User: What chemical problem does this site pose for a binder?

Advisor: The target is the C-terminal domain of a bacterial protein annotated as Activator of Hsp90 ATPase homologue 1/2-like. The site mixes oily side chains with charged and polar ones, so a binder has to cover the former while leaving the latter with water or a partner. All structures and outcomes here are computed, with no assay behind them.

User: The target sequence is MADSRFVYVTYIRTTPEKLWQALLDPEFTRQYWGGTWQESEWKPGASWRIMIPDGRVGDSGEILEIEPHRKLVLTWRNEFKPELHSEGHSRLTYELEQHGDSVKLTLIHEMETPGSKLIQAVSTGWPAILSSLKSLLETGESLEQTRRWPQGA

The starting binder, a 90-residue minibinder, is MKNKKPSKEAKKIARRIAKDSFKYNGLKAERRDVNIFLLFGMAAVNSGEDINVAGEKAVDKWIVFQGLKLTEEQRQELLKLFIEAIKADQ

Structure prediction before any mutation:
Amino acid sequence: MADSRFVYVTYIRTTPEKLWQALLDPEFTRQYWGGTWQESEWKPGASWRIMIPDGRVGDSGEILEIEPHRKLVLTWRNEFKPELHSEGHSRLTYELEQHGDSVKLTLIHEMETPGSKLIQAVSTGWPAILSSLKSLLETGESLEQTRRWPQGA
Amino acid sequence: MKNKKPSKEAKKIARRIAKDSFKYNGLKAERRDVNIFLLFGMAAVNSGEDINVAGEKAVDKWIVFQGLKLTEEQRQELLKLFIEAIKADQ
Repeated sequence: MADSRFVYVTYIRTTPEKLWQALLDPEFTRQYWGGTWQESEWKPGASWRIMIPDGRVGDSGEILEIEPHRKLVLTWRNEFKPELHSEGHSRLTYELEQHGDSVKLTLIHEMETPGSKLIQAVSTGWPAILSSLKSLLETGESLEQTRRWPQGA
Repeated sequence: MKNKKPSKEAKKIARRIAKDSFKYNGLKAERRDVNIFLLFGMAAVNSGEDINVAGEKAVDKWIVFQGLKLTEEQRQELLKLFIEAIKADQ
């Protein structure tokens, strides 16, 4: 049972197929996720990692479940901040559900560590990232504040 | 990474791409969505990629994104428009 948990729910005027592509495709994530991209074979058991534009690995883990256009579950360990790295692997879940002309996106990021610093950190980042994704899909433009990796980070 | 907004000419071509895509698929295509893929192509060319290769990649991602099922002739027609739009911002 997780002792630290962040849940974010948003509705995006799109289809599950379009949202799925935007969640996985490097050209999309670069626009709304700080210039980062993900690398994986995208199958159960495959390794997964986030690459930072400066060449570092940001986070890494393993794909636990993947149901295209519907659900992704992976483990997530921070690789570049010692205090976050030492907490080990968290669990990230994306769930997509079609509701009329929109898709309900549910994101759950959780950790067994009580008072997890990783969960605190992602709790401030996810709302901006996911709002930027919604803007990109609904208007064609992401939010400027999430287009670049933060200087000095 | 800084993305330059499409010119007025590129936006006109993007509307044409959306209109033609709707005609082929029967489902409404949005100019704002086309712009996403034009920006992908423009960024690739700005990084030194051959414009024809950038155009091929952009249109193929558009086809997947929009769920289009095209004949090769229809794909080539859209490709010409993608390349034209990317070229308009050179």

Each trial is compared with the parent, the best design so far. Mutations are always in the binder, and the residues they touch are the target's.

The first trial combines Phe40Leu, Lys61Ile and Gln66Arg. Phe40, in helix 2, rests on Glu27 and Phe28. In helix 3, Lys61 forms salt bridges with Asp25 and Glu27, and Gln66 grazes Lys18. Does this weaken or strengthen binding?

Advisor: It is predicted to weaken it sharply, leaving no reliable binding pose. Isoleucine cannot form salt bridges and leucine covers less surface than phenylalanine, but the trial doesn't separate these effects.

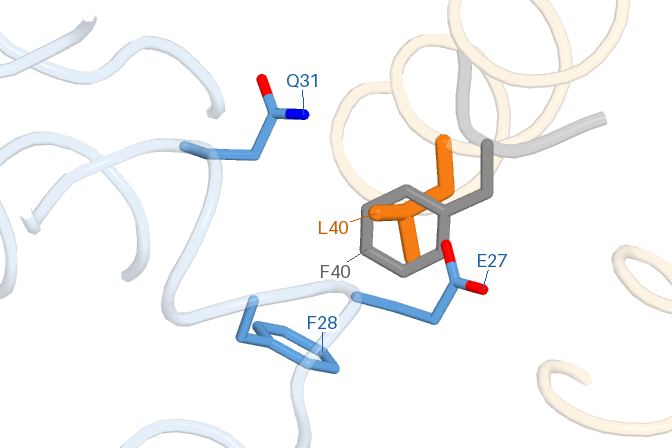
Phe40Leu beside target Glu27, Phe28 and Gln31, with the old side chain gray, the new one orange and target residues blue. These views use one predicted model apiece and draw its polar contacts as dashes; the discussion ignores those that don't recur across predictions.

User: Next come Ile36Ala, Phe37Met and Phe65Tyr. Ile36 lies against Phe28, Leu136 and Gly140, and Phe37 against Phe28. Phe65 touches Lys18, Gln21, Phe28 and Leu137, and its backbone hydrogen-bonds to Gln21. Which binds more tightly, variant or parent?

Advisor: The parent, by a wide predicted margin. The variant has no dependable placement. All three mutations alter the packing around target Phe28, which may be the shared cause.

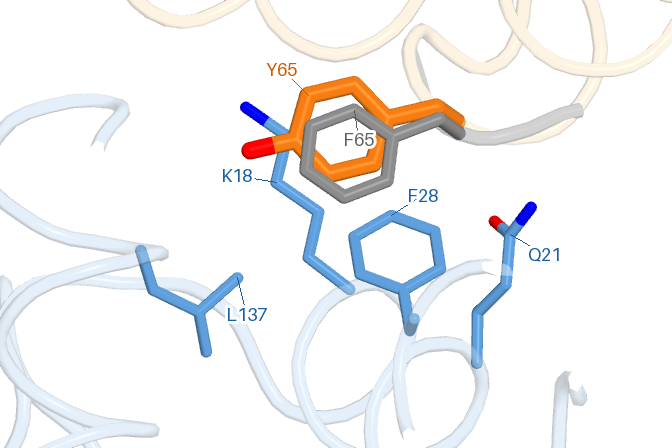
Phe65Tyr, overlaid on the parent's pose, with target Lys18, Gln21, Phe28 and Leu137.

User: Does Phe40Leu alone, replacing the ring on Glu27 and Phe28, tend to improve or spoil binding?

Advisor: It tends to spoil it badly in the prediction, and no convincing pose remains. This mutation could therefore account for the first trial by itself. Leucine is still oily, so the flat ring's fit against target Phe28 probably matters.

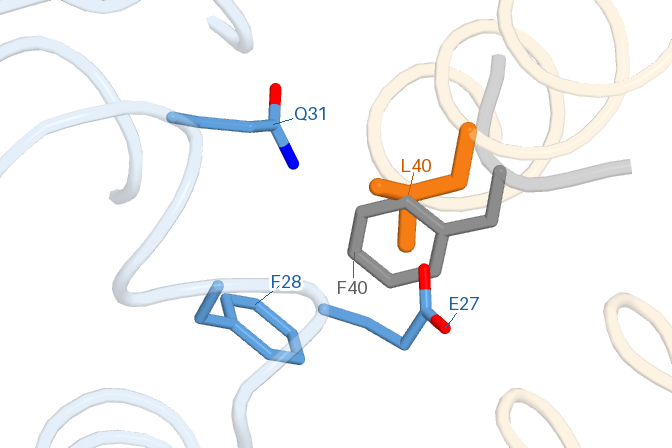
Phe40Leu with target Glu27, Phe28 and Gln31.

User: Arg32 hydrogen-bonds to the backbone of Glu138 and leans on Thr139, Phe65 sits by Phe28 and Leu137, and Gln66 brushes Lys18. Do Arg32Leu, Phe65Met and Gln66His weaken or strengthen binding?

Advisor: They greatly weaken predicted binding, and the pose becomes uncertain. Leucine's side chain can't donate a hydrogen bond and methionine has no ring, though neither can be singled out.

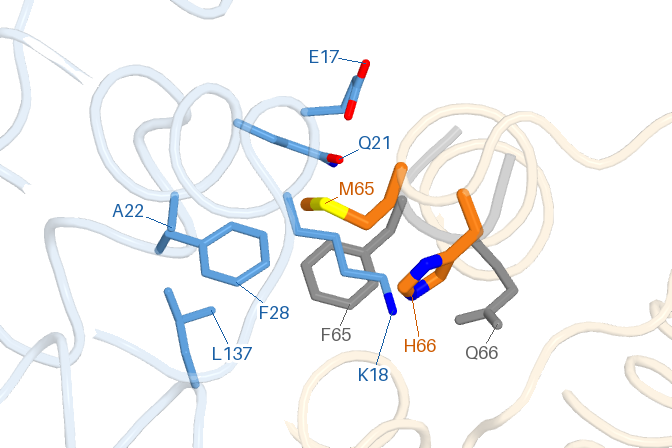
Phe65Met and Gln66His, overlaid on the parent's pose, near target Lys18, Gln21, Phe28 and Leu137.

User: Phe65Ile changes only the ring touching Lys18, Gln21, Phe28 and Leu137. Which holds tighter, this variant or the parent?

Advisor: The parent is expected to, by far. The variant finds no trustworthy pose. A short, branched side chain probably can't span those four target residues as the ring does.

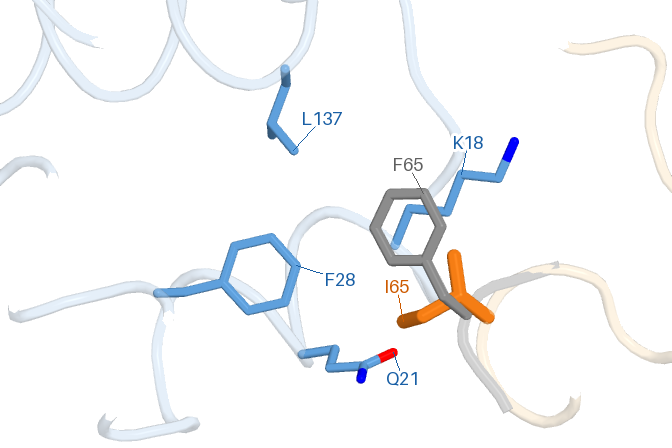
Phe65Ile, overlaid on the parent's pose, with target Lys18, Gln21, Phe28 and Leu137.

User: Asn3, in a loop, just reaches Gln31, while Arg15 in helix 1 and Ala43 in helix 2 make no lasting contact. Do Asn3Tyr, Arg15Lys and Ala43Glu improve or spoil binding?

Advisor: They improve predicted binding, and this variant becomes the parent. Tyr3 lies against Glu141 and Arg147 and hydrogen-bonds to Glu141. Glu43 hydrogen-bonds to Gln31, and Lys15 stays out of contact. Binder Lys61 loses its packing on Glu27 but keeps its salt bridges. The new contacts plausibly explain the gain, though no single mutation can be credited.

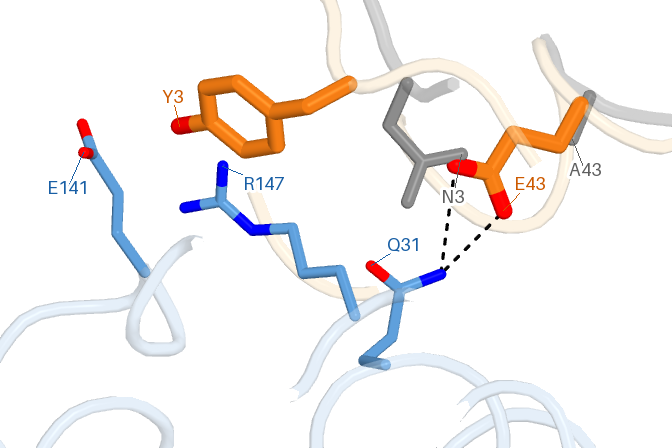
Asn3Tyr and Ala43Glu with target Gln31, Glu141 and Arg147.

User: Met1 touches Arg30, Tyr3 meets Glu141 and Arg147, and Phe40 covers Glu27 and Phe28. Do Met1Leu, Tyr3Lys and Phe40Asp weaken or strengthen binding?

Advisor: They weaken it severely in the model, with no settled pose. Asp40 would put a negative charge beside target Glu27 and oily Phe28, making it a likely suspect among the three.

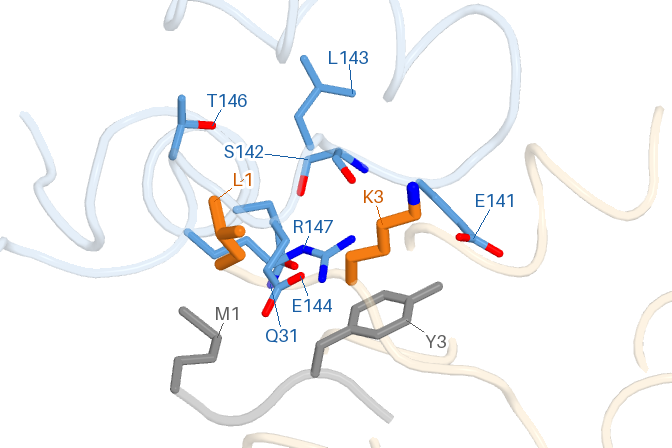
Tyr3Lys and Met1Leu, overlaid on the parent's pose, near target Gln31, Glu141 and Arg147.

User: Ile36Tyr replaces the side chain nestled against Phe28, Leu136 and Gly140. Does the variant or the parent bind more tightly?

Advisor: The parent has a large predicted advantage, and the variant can't be placed with confidence. The space beside target Gly140 is probably too tight for a long ring with a polar tip.

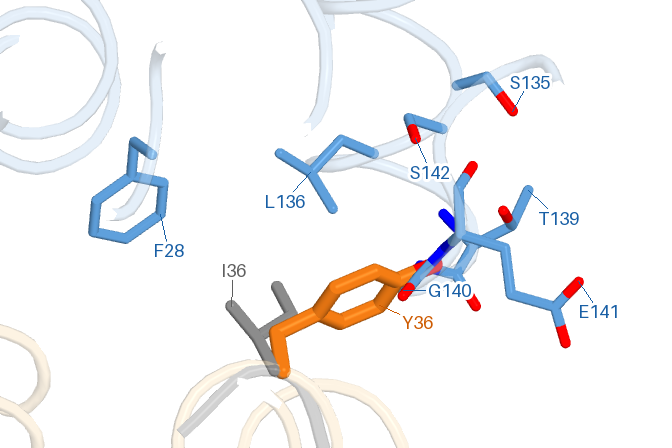
Ile36Tyr, overlaid on the parent's pose, near target Phe28, Leu136 and Gly140.

User: Lys2 skims Arg148, Tyr3 contacts Glu141 and Arg147, and Glu43 bonds to Gln31. Do Lys2Arg, Tyr3Ser and Glu43Pro help or harm binding?

Advisor: They harm predicted binding greatly. None of the new residues keeps a steady contact, and the binder shifts. Its Arg32 and Asn35 find new backbone hydrogen bonds, but Ile36 leaves target Phe28 and Leu136, and Phe37 leaves Phe28. Proline may distort helix 2, and the new bonds apparently don't repay the lost packing.

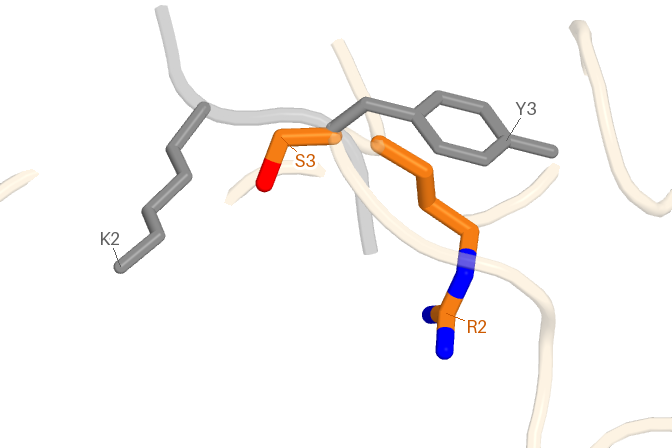
Tyr3Ser and Lys2Arg, with the parent overlaid on the variant's pose and no target residue near enough to draw.

User: Leu39 rests on Gln31, Glu43 bonds to it, and Lys61 pairs with Asp25 and Glu27. Do Leu39Glu, Glu43Gln and Lys61Tyr weaken or strengthen binding?

Advisor: The prediction is much weaker binding, without a credible pose. Removing the positive charge facing two target acids could contribute, as could making position 39 charged.

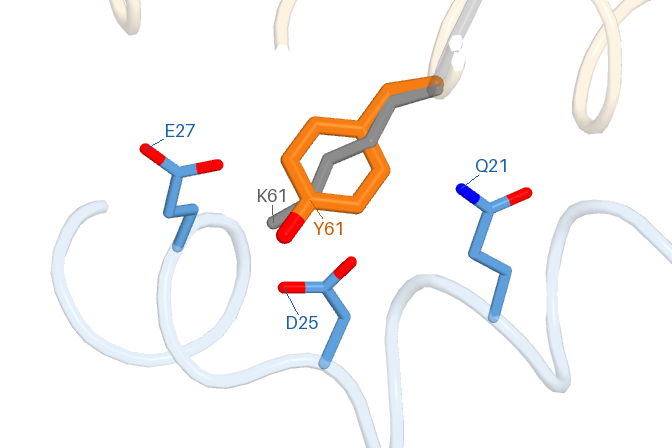
Lys61Tyr, overlaid on the parent's pose, with target Gln21, Asp25 and Glu27.

User: Phe37 touches Phe28, Glu43 bonds to Gln31, and Val64 in helix 3 grazes Gln21. With Phe37Leu, Glu43Lys and Val64Glu, which binds better, variant or parent?

Advisor: The parent, far better by prediction. Leu37 and Lys43 hardly reach their partners. Glu64 hydrogen-bonds to Gln21 but sits near the like charge of target Asp25, and binder Arg32 nears target Arg13. Binder Asp33 gains a salt bridge to Lys18, while Tyr3 loses its bond to Glu141 and Lys61 its bridge to Glu27. Repulsion and lost contacts seem to outweigh the gains.

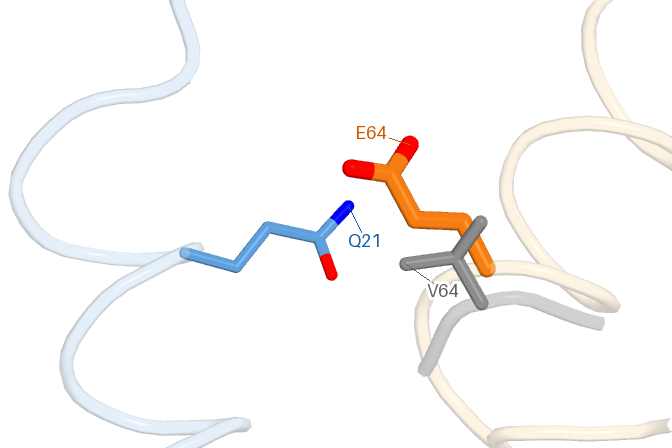
Val64Glu with target Gln21.

User: Phe37, Phe40 and Phe65 all meet target Phe28. Do Phe37Met, Phe40Tyr and Phe65Leu tend to improve or spoil binding?

Advisor: They are computed to spoil it heavily, and no firm pose emerges. Losing two rings probably loosens the cluster, so this says little about tyrosine alone at position 40.

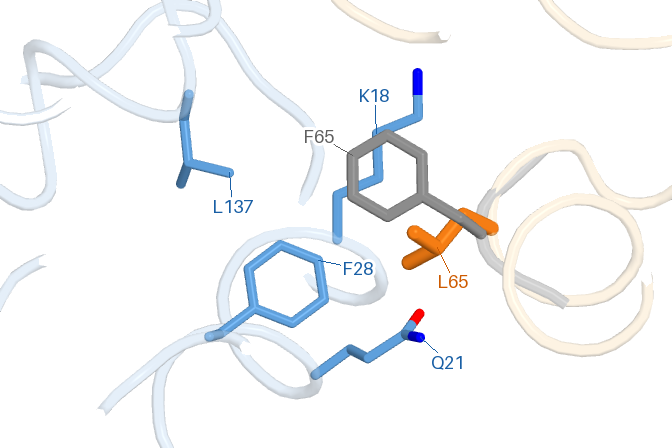
Phe65Leu, overlaid on the parent's pose, with target Lys18, Gln21, Phe28 and Leu137.

User: Tyr3 lies on Glu141 and Arg147, Ile36 on Phe28, Leu136 and Gly140, and Lys61 bridges Asp25 and Glu27. Do Tyr3Gln, Ile36Phe and Lys61His weaken or strengthen binding?

Advisor: Predicted binding falls steeply, with no reliable pose. Phe36 may crowd its site as tyrosine seems to, and histidine is shorter than lysine and mostly uncharged. Their separate effects are unknown.

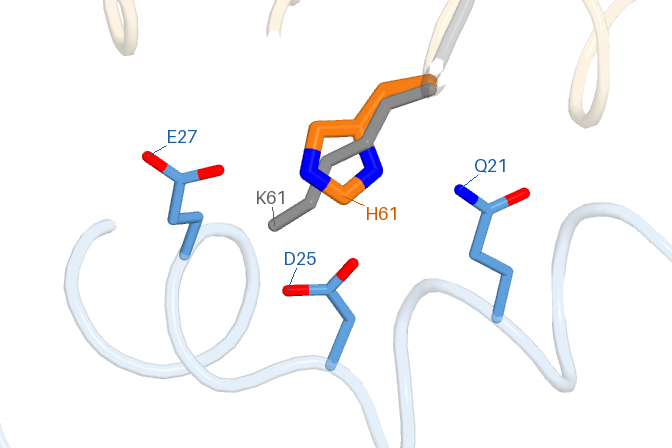
Lys61His, overlaid on the parent's pose, with target Gln21, Asp25 and Glu27.

User: Phe65Met now comes alone, at the ring against Lys18, Gln21, Phe28 and Leu137. Which is tighter, variant or parent?

Advisor: The parent is modelled as far tighter, and the variant's placement is unresolved. Flexible methionine fares like branched isoleucine, suggesting that this spot needs a broad, flat shape as well as oiliness.

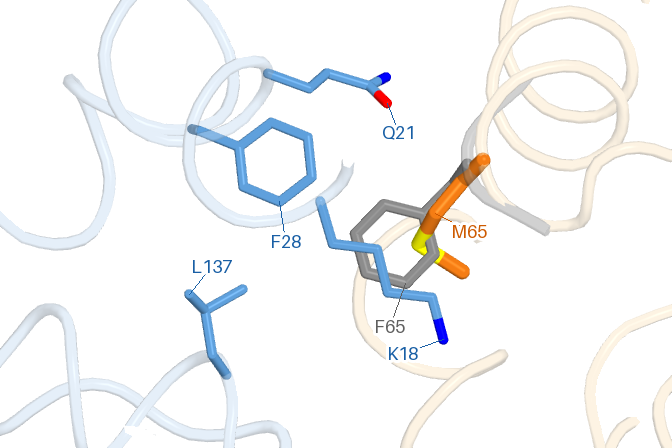
Phe65Met, overlaid on the parent's pose, with target Lys18, Gln21, Phe28 and Leu137.

User: Val64 only brushes Gln21. Does Val64Pro improve or spoil binding?

Advisor: It spoils predicted binding, plainly though less drastically. Pro64 makes no lasting contact. Binder Arg32 and Lys61 gain packing on Glu138 and Glu27 respectively, but Phe65 loses Leu137. Proline lacks the backbone NH a helix uses, so it may unsettle its neighbor.

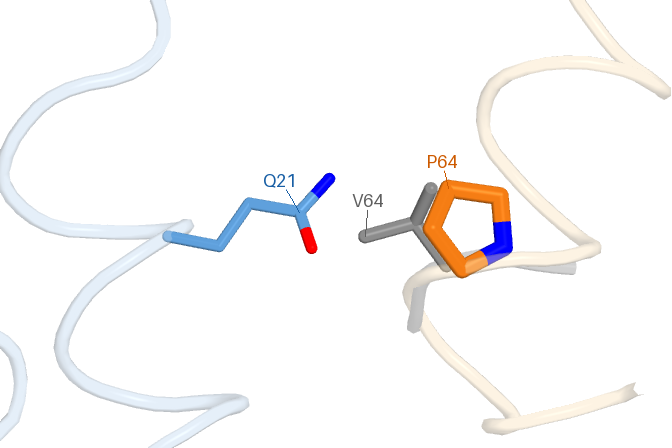
Val64Pro with target Gln21.

User: Ala58, in helix 3, has no steady contact. Does Ala58Gln weaken or strengthen binding?

Advisor: It strengthens predicted binding, and the variant becomes the parent. Gln58 hydrogen-bonds to Glu27, while binder Asp33 gains a salt bridge to Lys18 and Phe40 now touches Gln31. The longer, neutral side chain probably helps by reaching an acid that alanine cannot.

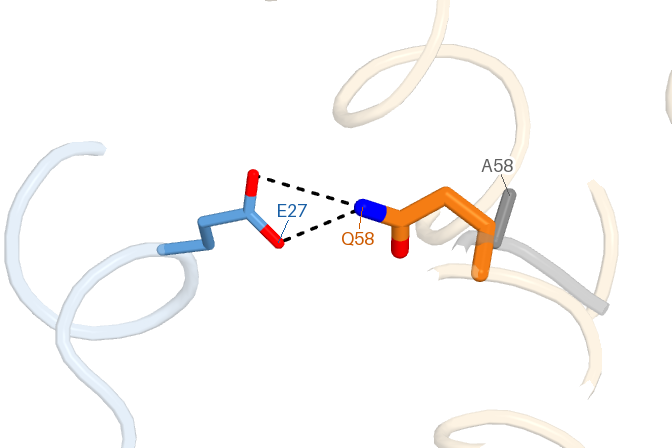
Ala58Gln with target Glu27.

User: Met1's backbone now bonds to Arg148, Phe40 covers Glu27, Phe28 and Gln31, and Phe65 keeps its four partners. With Met1Glu, Phe40His and Phe65Trp, does the variant or the parent bind more tightly?

Advisor: The parent, by a large predicted margin. The variant has no dependable pose. Histidine is more polar and tryptophan bulkier than phenylalanine, so aromaticity alone may not suffice, though the three mutations aren't separated.

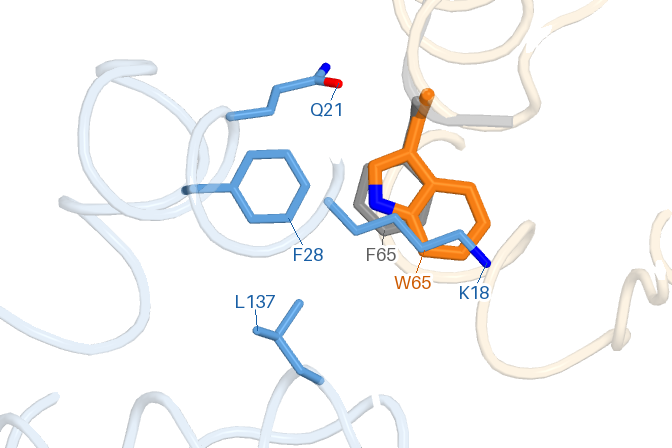
Phe65Trp, overlaid on the parent's pose, with target Lys18, Gln21, Phe28 and Leu137.

User: Which design is best overall, and what does this target want?

Advisor: The best carries Asn3Tyr, Arg15Lys, Ala43Glu and Ala58Gln. It has a confident modelled interface and is predicted to bind far better than the start.

Its sequence is MKYKKPSKEAKKIAKRIAKDSFKYNGLKAERRDVNIFLLFGMEAVNSGEDINVAGEKQVDKWIVFQGLKLTEEQRQELLKLFIEAIKADQ

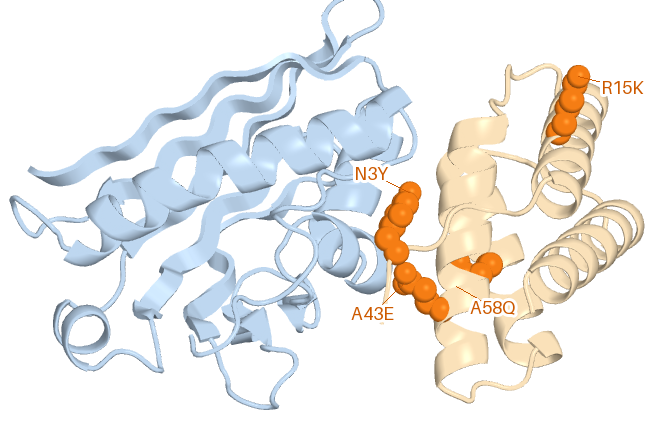
The whole final complex, with the target pale blue, the binder pale orange and side chains that differ from the start as orange spheres.

The predictions favor a closely fitted oily core around target Phe28: a compact isoleucine at binder position 36 and phenylalanines at 37, 40 and 65. Single mutations support 36, 40 and 65, whereas 37 changes only alongside others.

Around that core, they favor polar partners: binder Lys61 for target Asp25 and Glu27, Gln58 for Glu27, Glu43 for Gln31, Asp33 for Lys18, Arg32 for the Glu138 backbone, and Tyr3 against Glu141 and Arg147. Only Gln58 is tested alone.

They argue against trading the rings at 40 and 65 for aliphatic chains, putting a ring at 36 or placing proline in the contacting helices, and more tentatively against removing the charge at 61 or adding an acid near target Asp25. The predicted gains come from keeping the core and adding contacts at its rim.